Side-chain replacements in a minibinder against a CopY family regulator

Our target was a CopY family transcriptional regulator from Mycobacterium, taken as this sequence: MTDSLQVRGTDLRYLITAYLFDHGPATVNDLVDALAYHGFRTTGRASKAVSEALRREIAQGRVTRLKRGRYLPGCMPRSTEERMYKRVQELHAKVAEMTLPARPPRSA

Our starting design was a minibinder of 86 residues: MLEELEEKSFVYEIFSEDEIEEKAKEAGREFLRLNGLDPSKFSFEEGPKAEFSGNGEYFFVSPEYKIVVWYKIKDGKAFIKALEFE

Modelled complex:
Amino acid sequence: MTDSLQVRGTDLRYLITAYLFDHGPATVNDLVDALAYHGFRTTGRASKAVSEALRREIAQGRVTRLKRGRYLPGCMPRSTEERMYKRVQELHAKVAEMTLPARPPRSA
Amino acid sequence: MLEELEEKSFVYEIFSEDEIEEKAKEAGREFLRLNGLDPSKFSFEEGPKAEFSGNGEYFFVSPEYKIVVWYKIKDGKAFIKALEFE
Repeated sequence: MTDSLQVRGTDLRYLITAYLFDHGPATVNDLVDALAYHGFRTTGRASKAVSEALRREIAQGRVTRLKRGRYLPGCMPRSTEERMYKRVQELHAKVAEMTLPARPPRSA
Repeated sequence: MLEELEEKSFVYEIFSEDEIEEKAKEAGREFLRLNGLDPSKFSFEEGPKAEFSGNGEYFFVSPEYKIVVWYKIKDGKAFIKALEFE
């Protein structure tokens, strides 16, 4: 994995919250690993950035903290959920454009 | 002797989203048995659902434990994870 897209603020919060909605309970380390696997990186130290984003999402009720450093999806209105996923899809598309090999269109 | 309840994952094939409650009950009861607990001592409760993303939660509750059973429905399957809530 040689290229990555830096994410912060609302983009980071959406990525980790959507991951929880898609995969269920996770730790900070799970979320850090998922971000890296999908081609994202944070500003500064990843575990600190993810922990701060989780705190913001917990305050909004979109993430619930469990025992032993695990986190679970919380609740949000359907329109908020749709907006979050739309942005997440855009972010993944940006990463995909960074990693797409150049190829002739003859096979399309 | 258990130090803490060990998270368990389950995958079921489903033919209708209406099956999810019964699969969550099955998974949660098995989780409890695998952790040496008696499922009959727990009450089964509904939790929040995220309709857009196709996931949700159920709980198993006793005086000593609260267990969350998280699920996601995707491609004719129910992916389920059970663990302590607190």

The site centered on the target's F21 through P25, where a helix ran into a loop, together with L72 through C75. It was flanked by the target's T64 and L66, with the basic K67, R68 and R70, and by a helix bearing R78, E81, E82 and Y85. The binder met this surface with its strands and loops.

Both the structures and the effects on binding were computed, and none was tested by experiment. Each mutant was made from the best design so far, the baseline, and its replacements were kept only if it was predicted to do better.

1. Following E to Q at position 4 and V to G at position 68, the complex showed greatly impaired predicted binding. The binder's E4, in a loop, had formed a salt bridge with the target's R68, and its V68, on strand 4, had rested against the target's L72. The mutant could not be placed reliably. Lost charge, lost packing or a strand loosened by glycine could each have contributed.

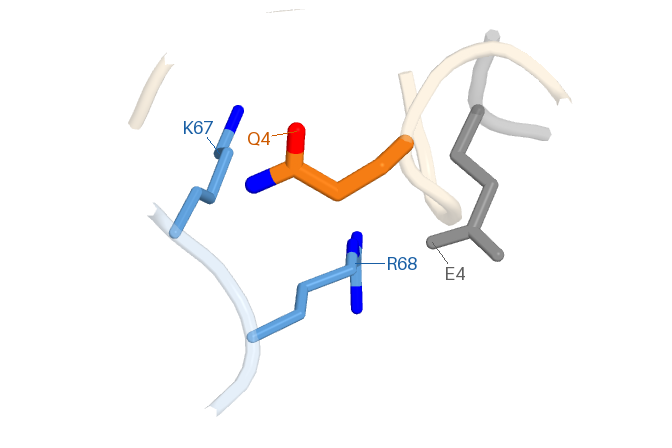
E to Q at position 4, laid onto the baseline pose near the target's K67 and R68, with the old side chain gray, the new one orange and target residues blue. Each close-up shows one of several predicted models, with close polar atoms joined by dashes; the description keeps to bonds found in a majority of the models.

2. With E to D at position 4, the binder was predicted to hold the target about as tightly. The shorter acid gave up the salt bridge to the target's R68 and made no lasting contact, which suggested that the bridge mattered little in this baseline.

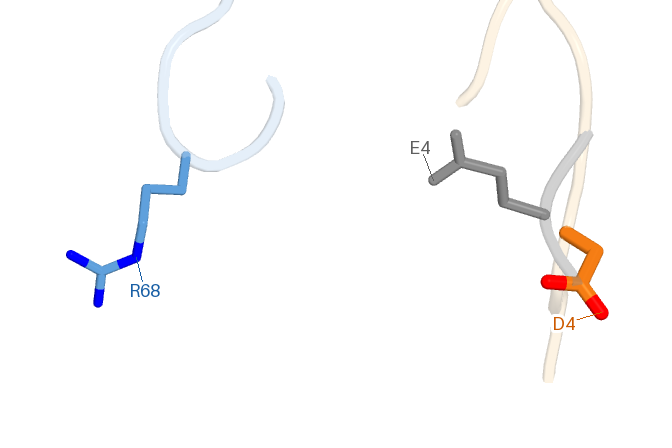
E to D at position 4, with the target's R68.

3. As a result of N to V at position 55 and K to G at position 81, predicted affinity was lost. The binder's N55, on strand 3, had touched the target's F21 and hydrogen-bonded to its backbone. Its K81, on strand 5, had bonded to the backbone of the target's H23 and leaned on P25. Neither new residue could supply such a side-chain bond, but the pose was uncertain and the two effects could not be separated.

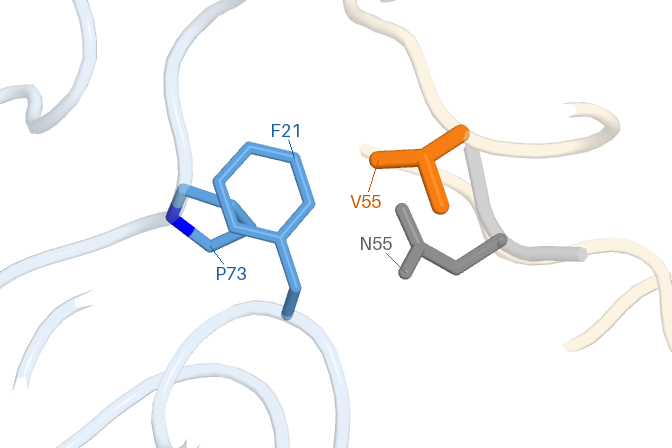
N to V at position 55, with the target's F21 and P73.

4. The mutant with A to E at position 50 and K to I at position 72 was expected to bind far less tightly than the baseline. The binder's A50, on strand 2, had sat against the target's F21, and its K72, on strand 4, had formed a salt bridge with the target's D22. No dependable pose emerged. An acid crowding the aromatic ring, the missing charge pair, or both may have been responsible.

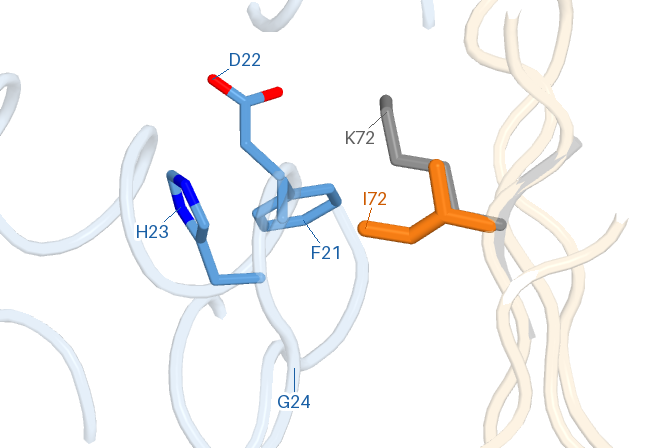
K to I at position 72, laid onto the baseline pose near the target's F21, D22, H23 and G24.

5. Under S to A at position 53, the computed affinity moved downward. This loop serine had hydrogen-bonded to the target's E81 through both backbone and side chain, while touching Y85. Alanine kept the backbone bond and met the target's F21 instead of Y85, so the hydroxyl seemed to be doing useful work.

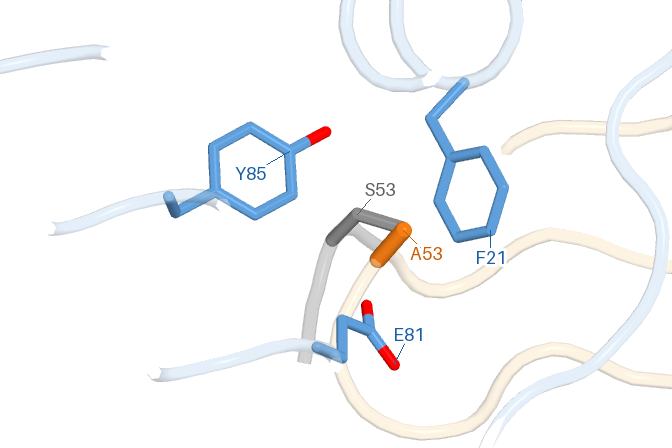
S to A at position 53, with the target's F21, E81 and Y85.

6. Following W to M at position 70, modeled binding was severely impaired. From strand 4, the tryptophan had covered the target's D22 through P25 as well as L72 and P73. With methionine, the binder found no convincing placement. A thin, flexible chain probably could not span both stretches as the broad ring had.

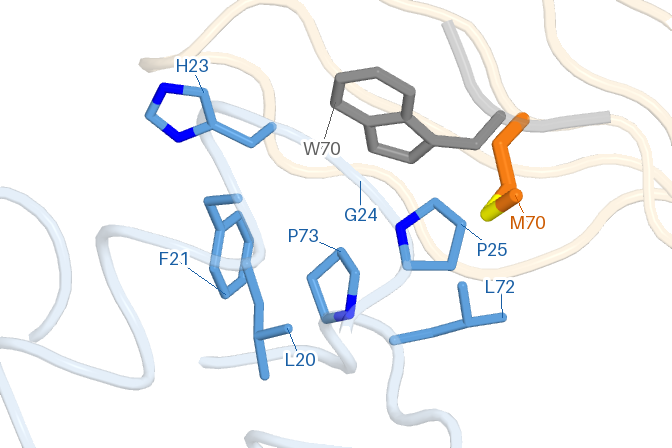
W to M at position 70, with target residues including H23, G24, P25, L72 and P73.

7. With A to L at position 50, the binder appeared in the model to bind less tightly. Leucine still touched the target's F21, but the binder's N55, W70 and K72 lost their packing against the target's F21, P73 and D22, respectively. Although K72 gained a hydrogen bond to the backbone of D22, the extra bulk seemed to disturb the surrounding fit.

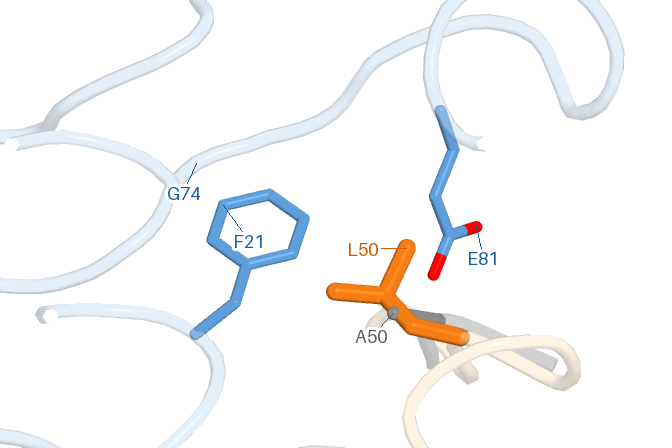
A to L at position 50, with the target's F21, G74 and E81.

8. As a result of E to L at position 51 and F to W at position 52, predicted affinity fell. Loop position 51 only grazed the target's R78, before and after. Tryptophan met the target's E81, E82 and Y85 just as phenylalanine had, while the binder's W70 lost contact with the target's L72. That shift may have mattered, but it could not be assigned to either replacement.

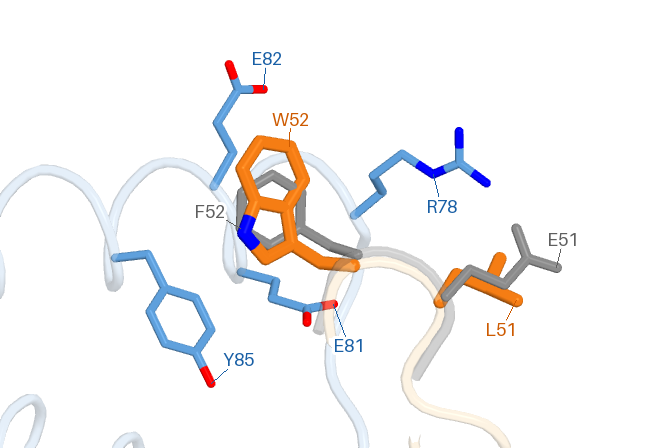
F to W at position 52 and E to L at position 51, with the target's R78, E81, E82 and Y85.

9. The mutant with F to R at position 52 was expected to bind less tightly than the baseline. Arginine stayed against the target's E81 and Y85 but lost E82, and the binder's S53 gained a hydrogen bond to Y85. No salt bridge formed with the nearby acids, so the charge may have brought a desolvation cost with little return.

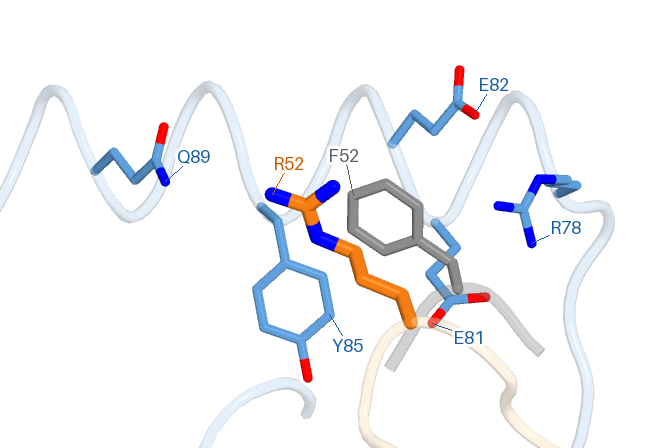
F to R at position 52, with target residues including R78, E81, E82 and Y85.

10. Under N to I at position 55, the computed affinity dropped sharply. Isoleucine could not reproduce asparagine's hydrogen bond to the backbone of the target's F21, and it brought a branched, nonpolar side chain to that spot. Without a trustworthy pose, the cause remained uncertain.

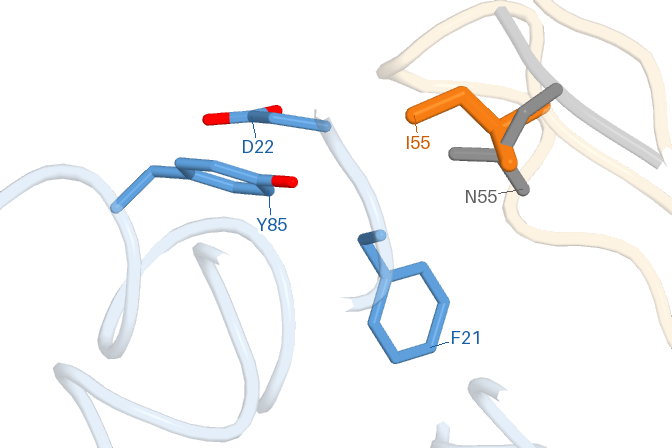
N to I at position 55, with the target's F21, D22 and Y85.

11. Following E to Y at position 4, predicted binding was essentially unchanged. Tyrosine lay against the target's R68 without the salt bridge, again suggesting a tolerant position. The starting design remained our baseline.

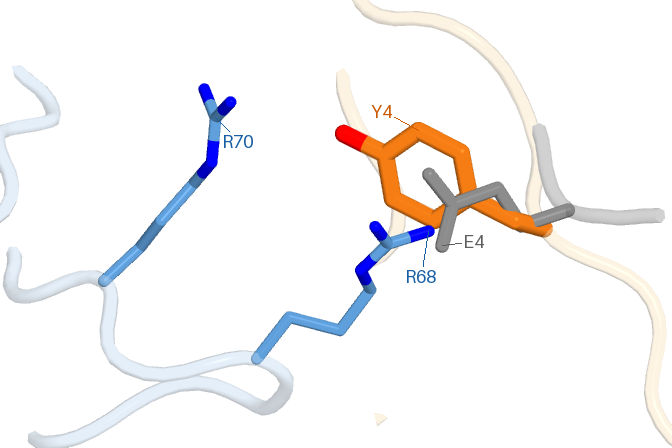
E to Y at position 4, with the target's R68 and R70.

12. With N to S at position 55, the binder was predicted to bind more tightly, and this mutant became the baseline. Serine only brushed the target's F21 and no longer bonded to its backbone, so the contacts did not explain the gain. Set beside the valine and isoleucine mutants, it suggested that a small polar side chain mattered more here than that particular bond.

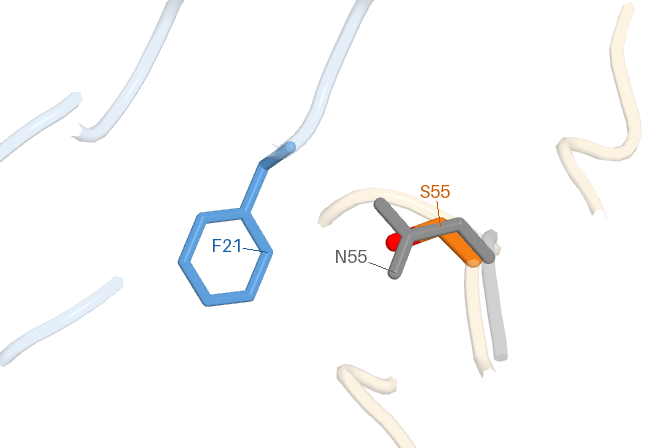
N to S at position 55, with the target's F21.

13. As a result of E to I at position 57 and V to K at position 68, a great deal of predicted affinity was lost. The binder's E57, on strand 3, had only skimmed the target's L72 and P73, whereas its V68 had packed against L72. The mutant had no well-defined placement. Lysine against a hydrophobic leucine was a plausible cause, though here, as with glycine, position 68 had not changed alone.

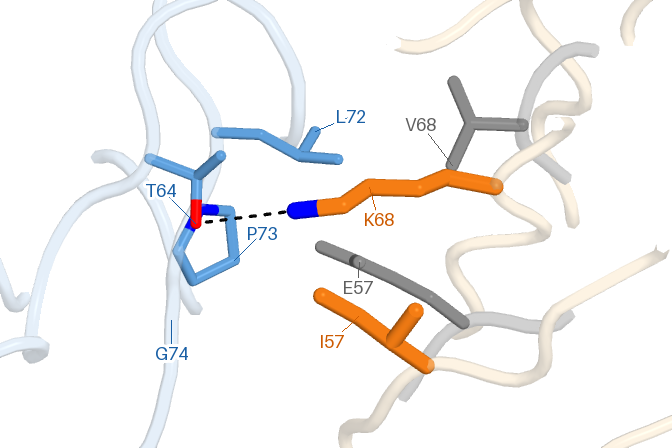
V to K at position 68 and E to I at position 57, with the target's T64, L72, P73 and G74.

14. The mutant with F to K at position 52 was expected to bind more weakly than the baseline. Lysine retained contact with the target's E81 but let go of E82 and Y85. As with arginine, a long, positive side chain seemed a poor match for this helix, despite its acids.

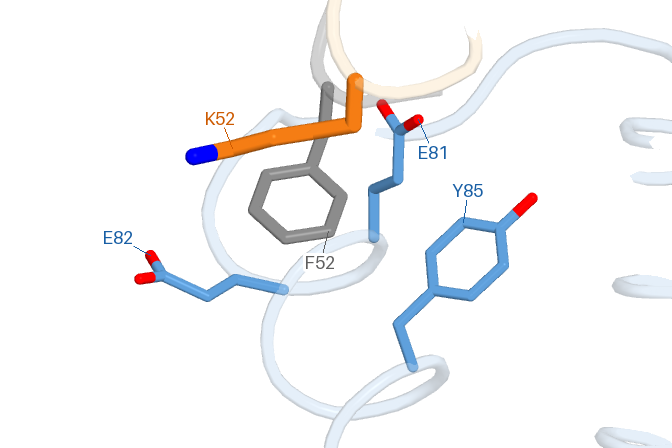
F to K at position 52, with the target's E81, E82 and Y85.

15. Under F to V at position 52, the computed affinity moved upward, and valine joined S55 in the baseline. It kept contact with the target's E81 and Y85, exchanged E82 for R78, and added a hydrogen bond from its own backbone to E81. A compact hydrophobic side chain may have let the loop settle against the helix in a way the longer ones did not.

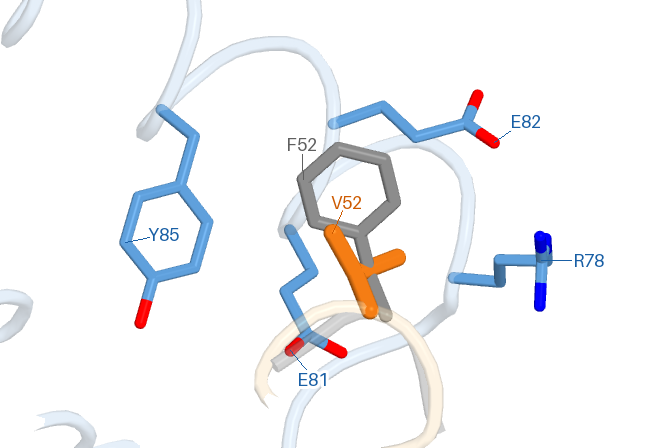
F to V at position 52, with the target's R78, E81, E82 and Y85.

16. Following E to K at position 26, the complex showed about the same predicted binding. This position on the binder's first helix had no persistent contact with the target in either form, which probably explained why reversing its charge did so little. The baseline kept glutamate.

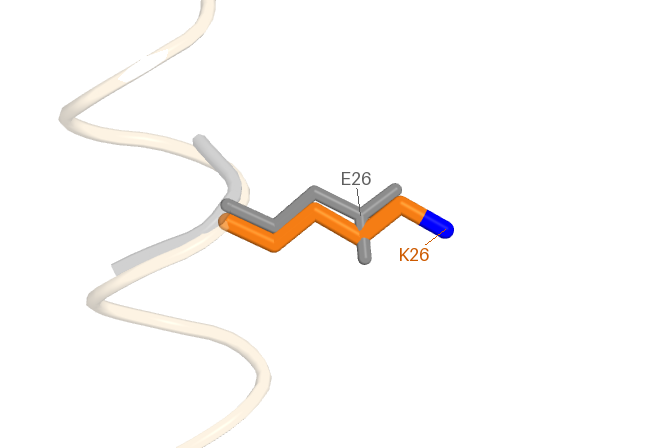
E to K at position 26, with no target residue near enough to be drawn.

17. With F to A at position 85, the binder was modeled as binding less tightly. The ring, in the binder's terminal loop, had covered the target's T64, L66 and L72. Alanine instead made a backbone-to-backbone hydrogen bond with the target's K67, apparently too little to repay the lost hydrophobic packing.

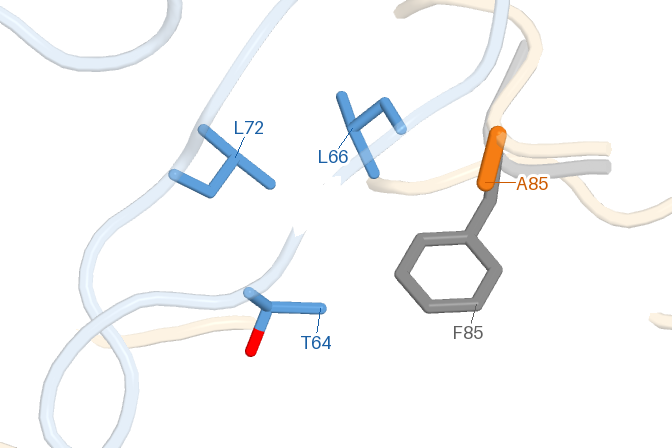
F to A at position 85, with the target's T64, L66 and L72.

18. As a result of E to D at position 4 and E to N at position 86, predicted affinity was gained, and both were kept. In this baseline the binder's E4 had no stable contact, whereas D4 packed against the target's R68 and formed a salt bridge. At the binder's terminus, N86 stayed against the target's K67 and added a hydrogen bond between their backbones. Meanwhile the binder's E57 lost its packing with the target's L72. Aspartate alone had been neutral earlier, but in a different baseline, so neither replacement could take sole credit.

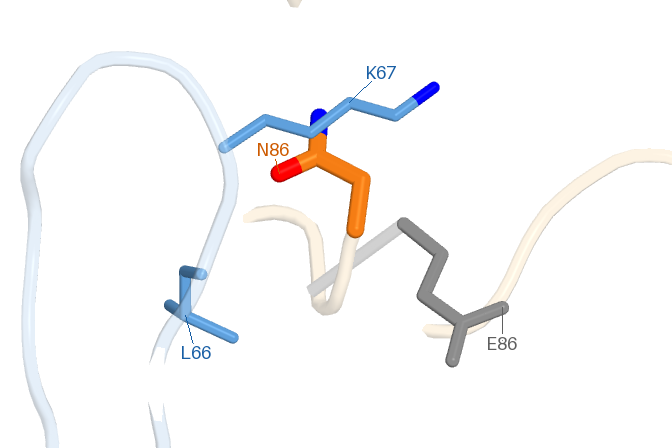
E to N at position 86, with the target's L66 and K67.

That last mutant was the best overall. It carried D4, V52, S55 and N86, had a confidently modeled interface, and was predicted to bind far better than the start.

Its sequence was: MLEDLEEKSFVYEIFSEDEIEEKAKEAGREFLRLNGLDPSKFSFEEGPKAEVSGSGEYFFVSPEYKIVVWYKIKDGKAFIKALEFN

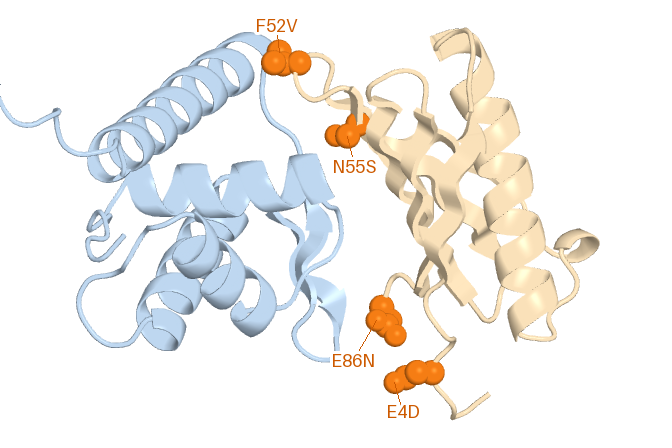
The whole final complex, with the target pale blue, the binder pale orange and the side chains that differ from the start as orange spheres.

So what did this target want from a binder? The predictions favored broad aromatic rings at binder position 70, over the target's D22 through P25 and P73, and at position 85, over its T64, L66 and L72. Near the target's F21 and the helix bearing E81 and Y85, they favored small binder residues: alanine at 50, valine at 52, and serine at 53 and 55.

On the weaker evidence of paired replacements, they also favored the binder's hydrophobic V68 against the target's L72, its K72 and K81 against the target's D22 and H23 backbone, and its D4 and N86 beside the target's R68 and K67. They disfavored trimming the rings at 70 and 85, removing the hydroxyl at 53, adding bulk at 50, placing a branched hydrophobic residue at 55, and putting a long positive side chain at 52, even with target acids close by.